# Reshaping a minibinder against a PepSY domain-containing protein

The target was a PepSY domain-containing protein from Mesorhizobium, possibly a single domain of it. Its binding site spanned helices, strands and loops, mixing nonpolar and charged side chains.

Target sequence: MVRYHVDELYGEEVVASVDTDAYDALGAVEAVTGKVAYPRAVQQQQHWFRVIDEDGSIYEFNLDENLQVVDFAK

Starting binder, 74 residues: SSAALTEEEFRIIKKAAQARKKIETLEELDYYYNEIREEIERSNYSPKAKEKLIKLLDMMLGRARRRLLARLAQ

Backbone model:
Amino acid sequence: MVRYHVDELYGEEVVASVDTDAYDALGAVEAVTGKVAYPRAVQQQQHWFRVIDEDGSIYEFNLDENLQVVDFAK
Amino acid sequence: SSAALTEEEFRIIKKAAQARKKIETLEELDYYYNEIREEIERSNYSPKAKEKLIKLLDMMLGRARRRLLARLAQ
Repeated sequence: MVRYHVDELYGEEVVASVDTDAYDALGAVEAVTGKVAYPRAVQQQQHWFRVIDEDGSIYEFNLDENLQVVDFAK
Repeated sequence: SSAALTEEEFRIIKKAAQARKKIETLEELDYYYNEIREEIERSNYSPKAKEKLIKLLDMMLGRARRRLLARLAQ
């Protein structure tokens, strides 16, 4: 496992920060929140997470509970 | 540069997010993983963008695989 820094954000405001150990950055968000997450796209929801690894790489996630259902035909 | 996905990149990642909601067996997981991975590989994205998308795909479906394996070991 590797150490990650996890920020919880609403818009541009960090509302919580915690360090955790996880297998990967997605796992870090899921360990902190207890919820399933997916990689964030630009123009996404106000509630999101930023994960920073020991190398300084940045990952951004939303919670799966907020994902809109989409037709696979697209 | 931002860590957030473009809308085009997100369409591919969204397929993984939707697929993991439906996956009930390791065979289904391997099928969806290979289908999405092949779509990334044959796309016109840059090598760096493909590498990013594959890393995210591996995070998402790797966790789904670990969950399935834990369930099957019971």

At the start, the binder's N-terminal loop ran along target residues P39 to V42. Its first helix reached the target's Y38, D64 and F72, and its third helix met the target's L26, E30 and Y59.

All structures and binding effects here were computed and would need experimental confirmation. Each candidate was made from, and compared with, the best design so far, called the parent.

## L5N + T6E

Introduced into the binder, L5N + T6E gave a severely compromised predicted affinity. In the parent's loop, L5 lay against target P39, R40 and A41 and formed backbone hydrogen bonds with target R40 and V42, while T6 only grazed the surface. The candidate could not be placed reliably. Polar asparagine may have been a poor substitute for leucine, though its effect was not isolated.

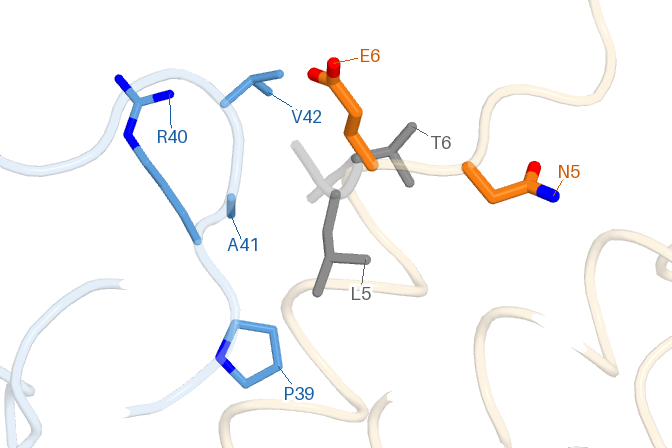
L5N + T6E laid onto the parent's pose near target P39, R40, A41 and V42, with old side chains gray, new ones orange and target residues blue. Here and below, any dashes link polar atoms that lie close in one sampled model; the text follows the consensus of the predictions, so the two can differ.

## K14L + K52R

Against the parent, the modelled binding of K14L + K52R was judged better. In helix 1, K14 had rested on target L67, which leucine only brushed. Neither residue at position 52, in helix 3, held a steady contact. Elsewhere, binder M59 gained target A25 and binder M60 gained target Y38, while binder R63 left target L26 and G27. The changed residues' own contacts did not explain the gain. This candidate became the parent.

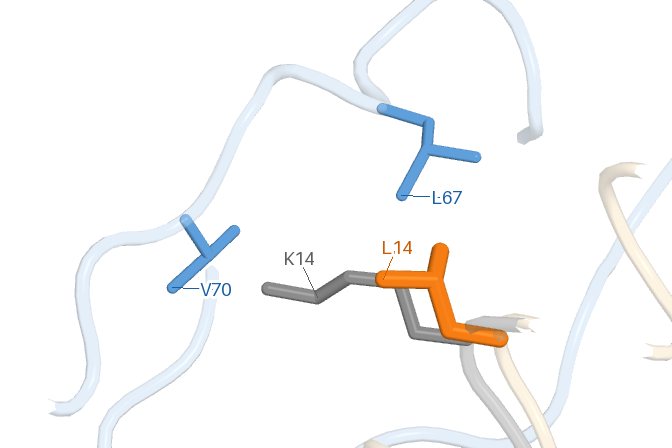
K14L beside target L67 and V70.

## A3G + R11K + A17L

The prediction for A3G + R11K + A17L was enhanced binding. In the loop, G3 traded alanine's packing against target I58 and E60 for a backbone hydrogen bond to E60. In helix 1, position 11 moved from target F72 to K74, and L17 reached target Y38, where alanine had made no lasting contact. Binder L14 also gained target F72. Leucine against an aromatic ring plausibly helped, as may glycine's flexibility, but neither was tested alone. All three changes were carried forward.

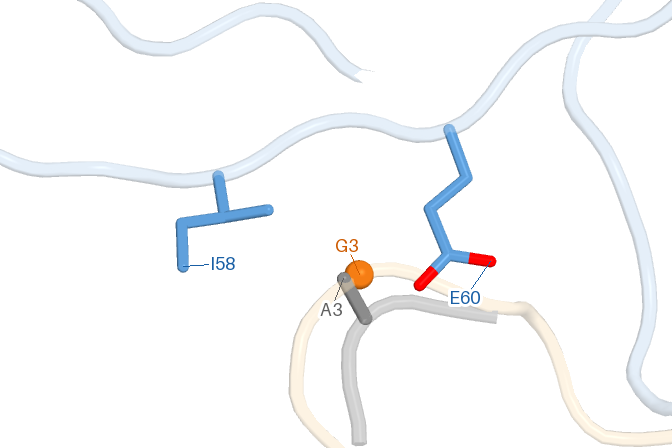
A3G beside target I58 and E60.

## L5W + F10L + R67L

Modelling L5W + F10L + R67L suggested much poorer binding. The parent's L5 had held the target's loop, F10 in helix 1 had nestled against target Y38, A41 and Q44, and R67 in helix 3 had formed a salt bridge with target E30. No dependable arrangement emerged, so added bulk, a lost ring and a lost charge were all possible causes. The parent was kept.

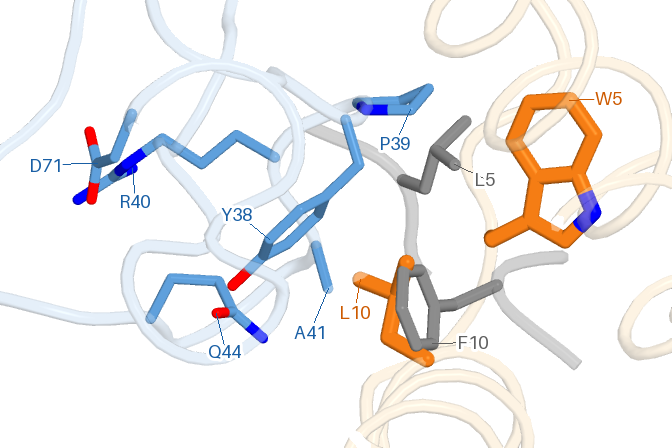
L5W + F10L near target Y38, P39, R40, A41 and Q44.

## L56E + R63Q

The computed effect of L56E + R63Q on binding was a large reduction. In the parent's helix 3, L56 covered target P39 and Y59, and R63 paired with target E30. The candidate's placement was uncertain. Burying glutamate against proline and tyrosine would probably be costly, and neutral glutamine cannot replace a salt bridge. Neither change was retained.

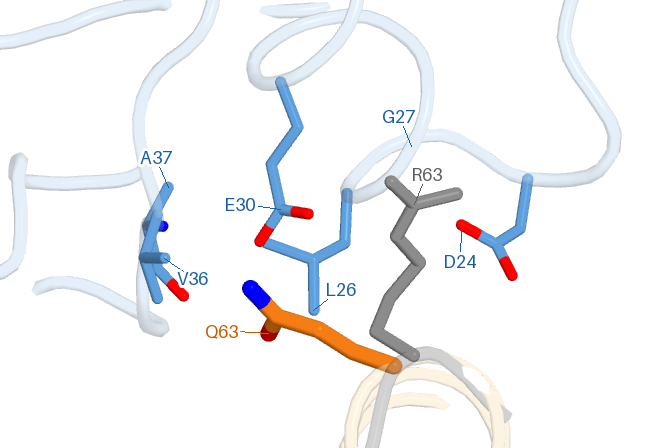
R63Q laid onto the parent's pose near target L26, G27 and E30.

## L5Y + E7D + R67A

With L5Y + E7D + R67A, predicted affinity was badly compromised, and the parent stood. L5 had lain against target R40 and A41, E7 in helix 1 had skimmed target K74, and R67 had met target E30 and V36. Alanine offers neither arginine's reach nor its charge, but without a trustworthy complex the loss could not be traced to any one change.

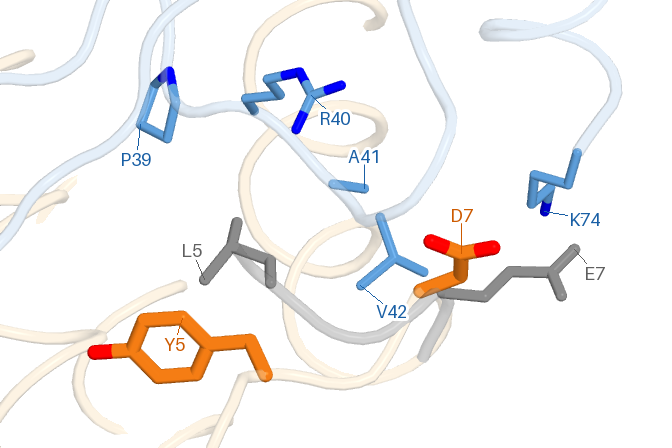
L5Y + E7D laid onto the parent's pose near target R40, A41 and K74.

## G3A + I13M + L17E

The G3A + I13M + L17E candidate was predicted to bind worse than the parent. A3 regained packing with target I58 and E60 and kept the hydrogen bond. In helix 1, M13 exchanged isoleucine's contact with target P39 for a backbone hydrogen bond to target Y38. E17 still lay against that tyrosine but brought a negative charge near target D64, a repulsion that may have offset the new contacts. The changes were dropped.

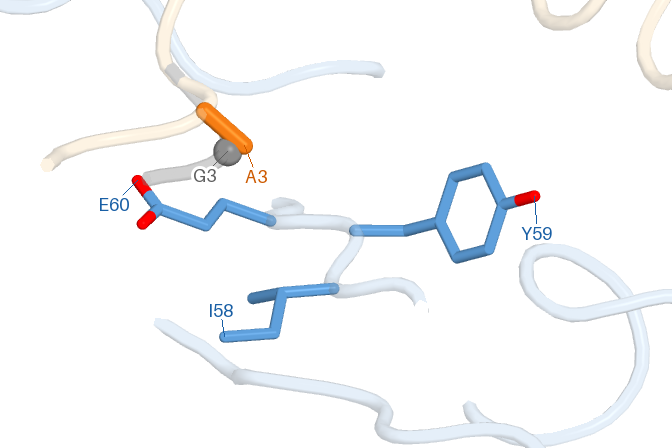
G3A beside target I58, Y59 and E60.

## L5A + L17V

For L5A + L17V, the predicted call was sharply reduced binding. Both changes shortened binder leucines, one against target R40 and A41, the other against target Y38. No convincing binding mode was found. Alanine can still form backbone hydrogen bonds, so lost side-chain packing was a reasonable suspect. The parent remained.

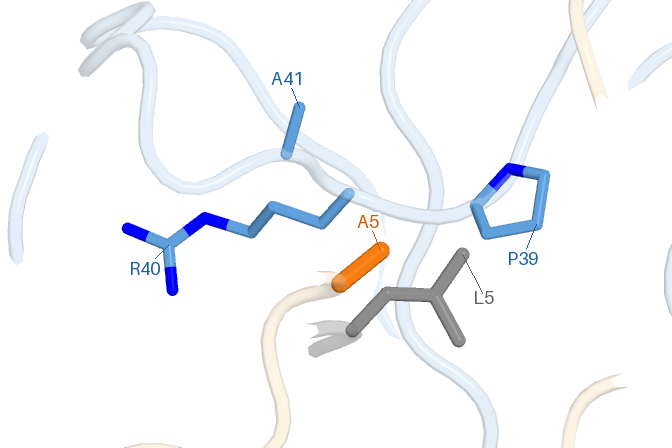
L5A beside target P39, R40 and A41.

## F10Y + I13Y

Calculations on F10Y + I13Y suggested far poorer binding, and it was set aside. The parent's F10 and I13 sat a helical turn apart, covering target Y38 and P39 respectively. An added hydroxyl and a much larger ring may have crowded this patch, although the candidate's position was too uncertain to show it.

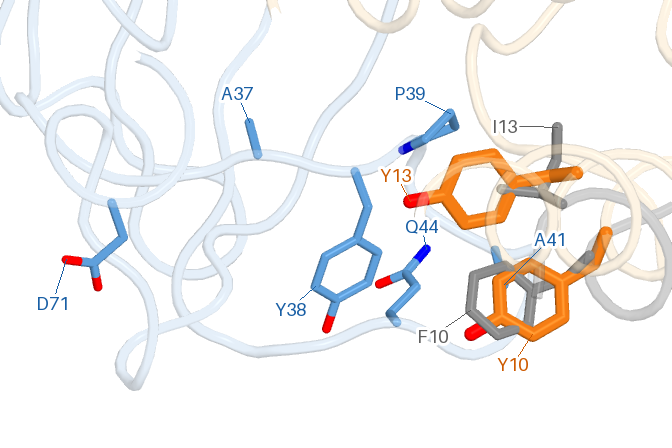
F10Y + I13Y near target Y38, P39, A41 and Q44.

## L14H + M59W + M60E

The expected effect of L14H + M59W + M60E was a steep reduction in binding. L14 had contacted target F72. In helix 3, M59 had stretched across target D24, A25, L26 and Y59, and M60 had met target P39. No reliable complex resulted. Rigid tryptophan may not fit where flexible methionine did, and the other changes made nonpolar contacts more polar. The parent was kept.

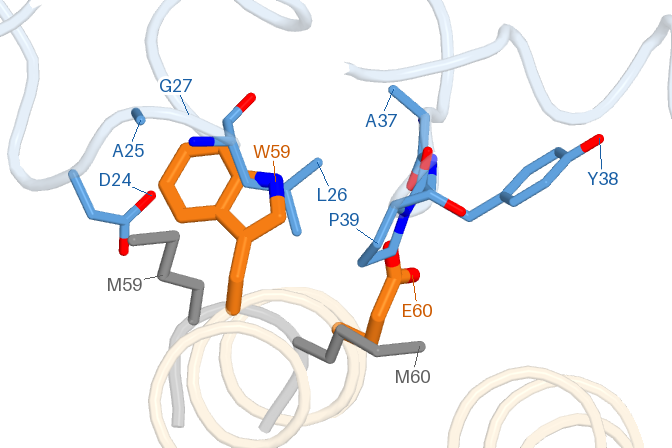
M59W + M60E laid onto the parent's pose near target D24, A25, L26 and P39.

## A4F + E51A

Introducing A4F + E51A left predicted affinity greatly weakened, and neither change was kept. The loop's A4 had sat against target V42, whereas E51 in helix 3 had no stable partner on the target. This made the bulky phenylalanine the likelier cause, but the candidate could not be positioned with confidence, and an indirect effect of E51A remained possible.

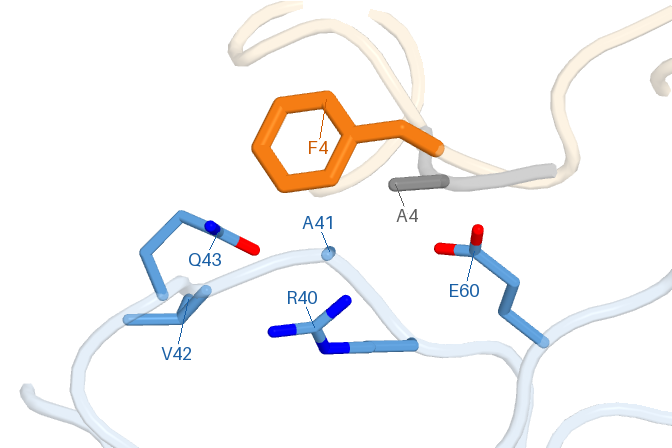
A4F near target R40, A41, V42 and E60.

## K11S + I13L + K55R

Compared with the parent, K11S + I13L + K55R was judged far worse in modelled binding. S11 lost lysine's contact with target K74, L13 still met target P39, and position 55 in helix 3 stayed at the fringe of target Y59. The binder shifted, separating its L14 from target F72 and its R20 from target D64. Even fairly conservative changes apparently disturbed the wider fit, and the parent stood.

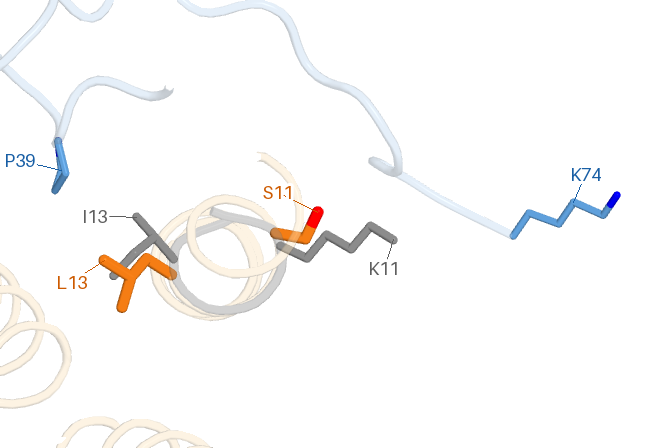
I13L + K11S near target P39 and K74.

## F10E + I13N

The prediction for F10E + I13N was strongly reduced binding. E10 kept target A41 but lost the ring's contacts with target Y38 and Q44, while N13 stayed on target P39. The binder again moved, and its R20 lost target D64. Polar side chains probably suited this largely nonpolar patch poorly. Both changes were discarded.

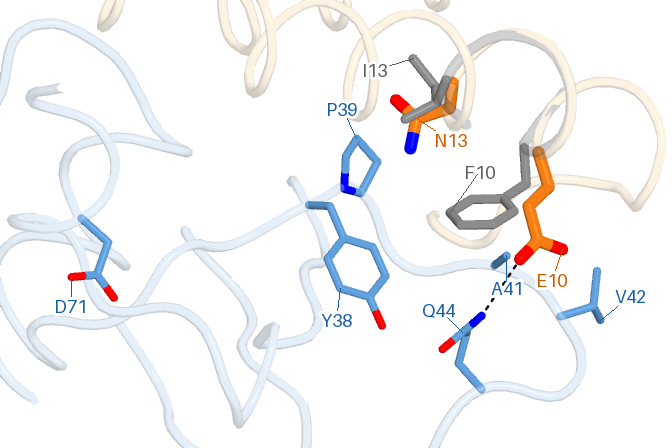
F10E + I13N near target Y38, P39, A41 and Q44.

## E7Q + R67Q

Modelling E7Q + R67Q pointed to much poorer binding, leaving the parent in place. Position 7 swapped a glancing contact with target K74 for one with Q43. Q67 lost arginine's salt bridge to target E30 and its packing against target V36. Binder F10, R20 and L56 also lost target Y38, D64 and P39 respectively, so the charges may have helped align the helices.

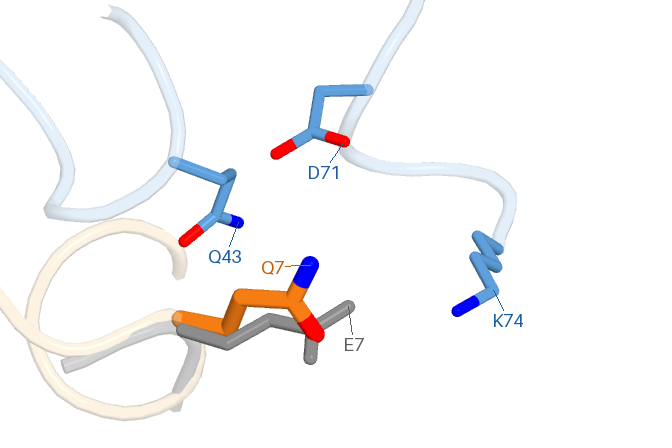
E7Q near target Q43, D71 and K74.

## S2P + L61K

The computed effect of S2P + L61K on binding was an improvement. In the loop, S2 had hydrogen-bonded to target E60, whereas proline settled against target I58. Its ring offers nonpolar surface and restricts the backbone, which may have steadied the terminus. Position 61 in helix 3 had no persistent target contact before or after, though an indirect contribution could not be excluded. This candidate became the parent.

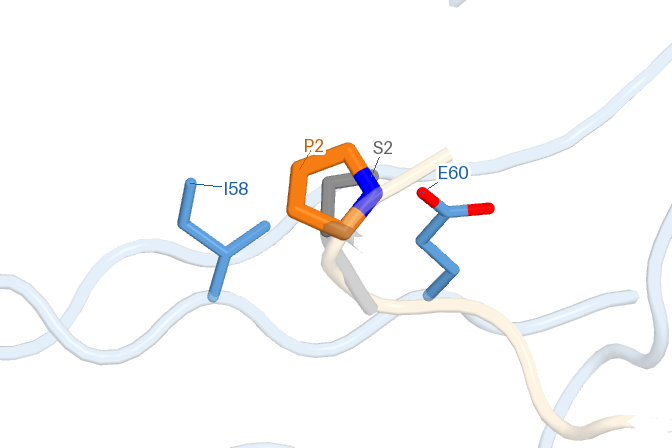
S2P beside target I58 and E60.

## L5Y + L17E + M60L

Built into the new parent, L5Y + L17E + M60L gave a far weaker predicted affinity. Y5 kept the backbone hydrogen bonds, but its packing moved from target R40 and A41 to P39. E17 lost target Y38, and L60 left target P39 for a faint contact with L26. Binder F10 also came away from target Y38, so uncovering that ring may have mattered. The changes were dropped.

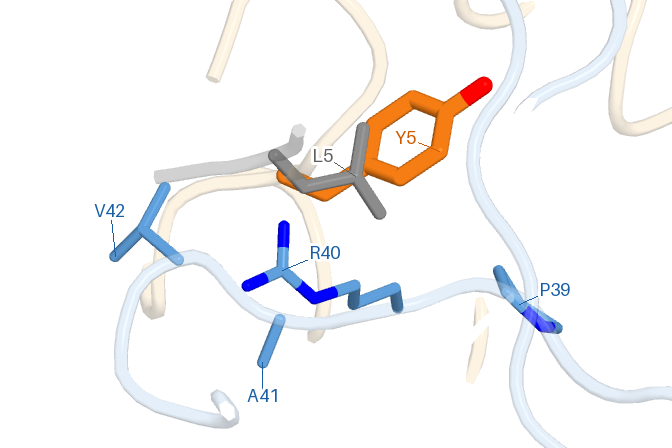
L5Y beside target P39, R40, A41 and V42.

## A4E + R63I + R67E

The modelled binding of A4E + R63I + R67E was judged much worse than the parent's. E4 lost target A41 and V42. I63 touched target L26 but gave up the salt bridge to target E30 and the hydrogen bond to the backbone of target A37, while E67 lost an already light contact. The binder shifted, breaking its L5 backbone bonds to the target. Making helix 3 more negative near target E30 was probably unfavorable. The parent remained.

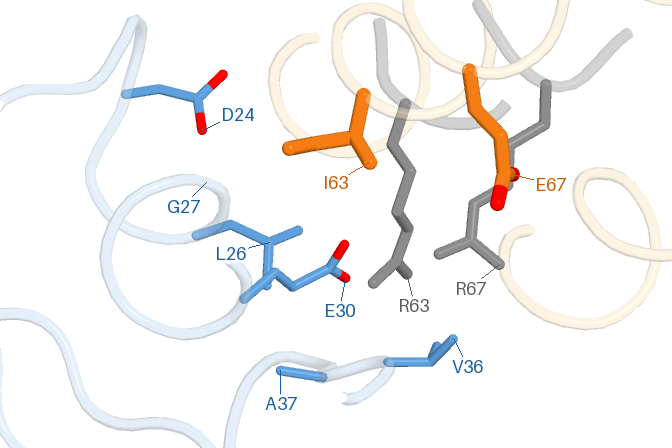
R63I + R67E near target L26, E30, V36 and A37.

## F10I + M60I

For F10I + M60I, the predicted call was greatly reduced binding. I10 retained target A41 but not Y38 or Q44, and I60 left target P39, only brushing L26. Binder R20 lost target D64 as well. Both positions stayed hydrophobic, suggesting that shape and reach also counted. Neither change was carried forward.

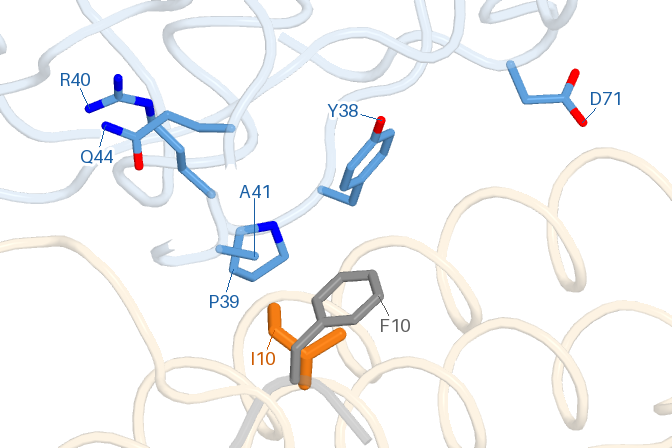
F10I near target Y38, A41 and Q44.

## The resulting design

The best design carried S2P + A3G + R11K + K14L + A17L + K52R + L61K. It was predicted to bind far better than the start, with a confidently modelled interface.

Final sequence: SPGALTEEEFKIILKALQARKKIETLEELDYYYNEIREEIERSNYSPKAKERLIKLLDMMKGRARRRLLARLAQ

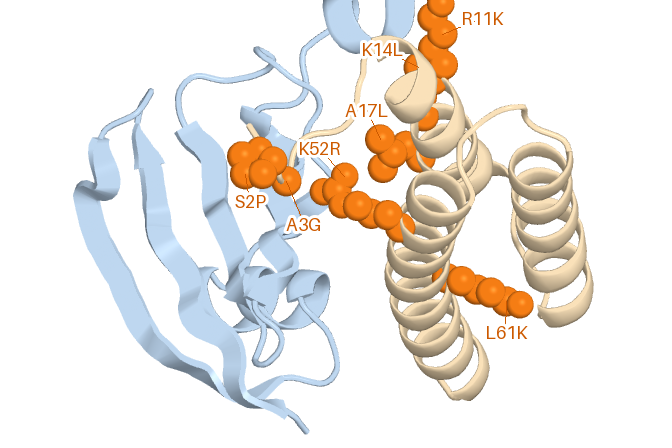
The whole final complex, with the target pale blue, the binder pale orange and side chains that differ from the start as orange spheres.

## What this target wants from a binder

The predictions favored nonpolar cover over the target's Y38 and P39, supplied by the binder's aromatic F10, aliphatic I13, L17 and L56, and flexible M60. On either side, binder L14 met target F72, and binder M59 spanned target D24 to L26 and Y59.

In the binder's loop, they favored proline at position 2 against target I58, small residues at 3 and 4, and leucine at 5, with its backbone paired to target R40 and V42. Complementary charges surrounded this core: binder R20 with target D64, binder R63 with target E30, and binder E7 with target K74.

Because changes always came in groups, these preferences remained inferences. The predictions argued against bulk at binder position 4, replacing L5 or F10, acidic residues facing the target's Y38 and P39, and removing the arginines near the target's E30.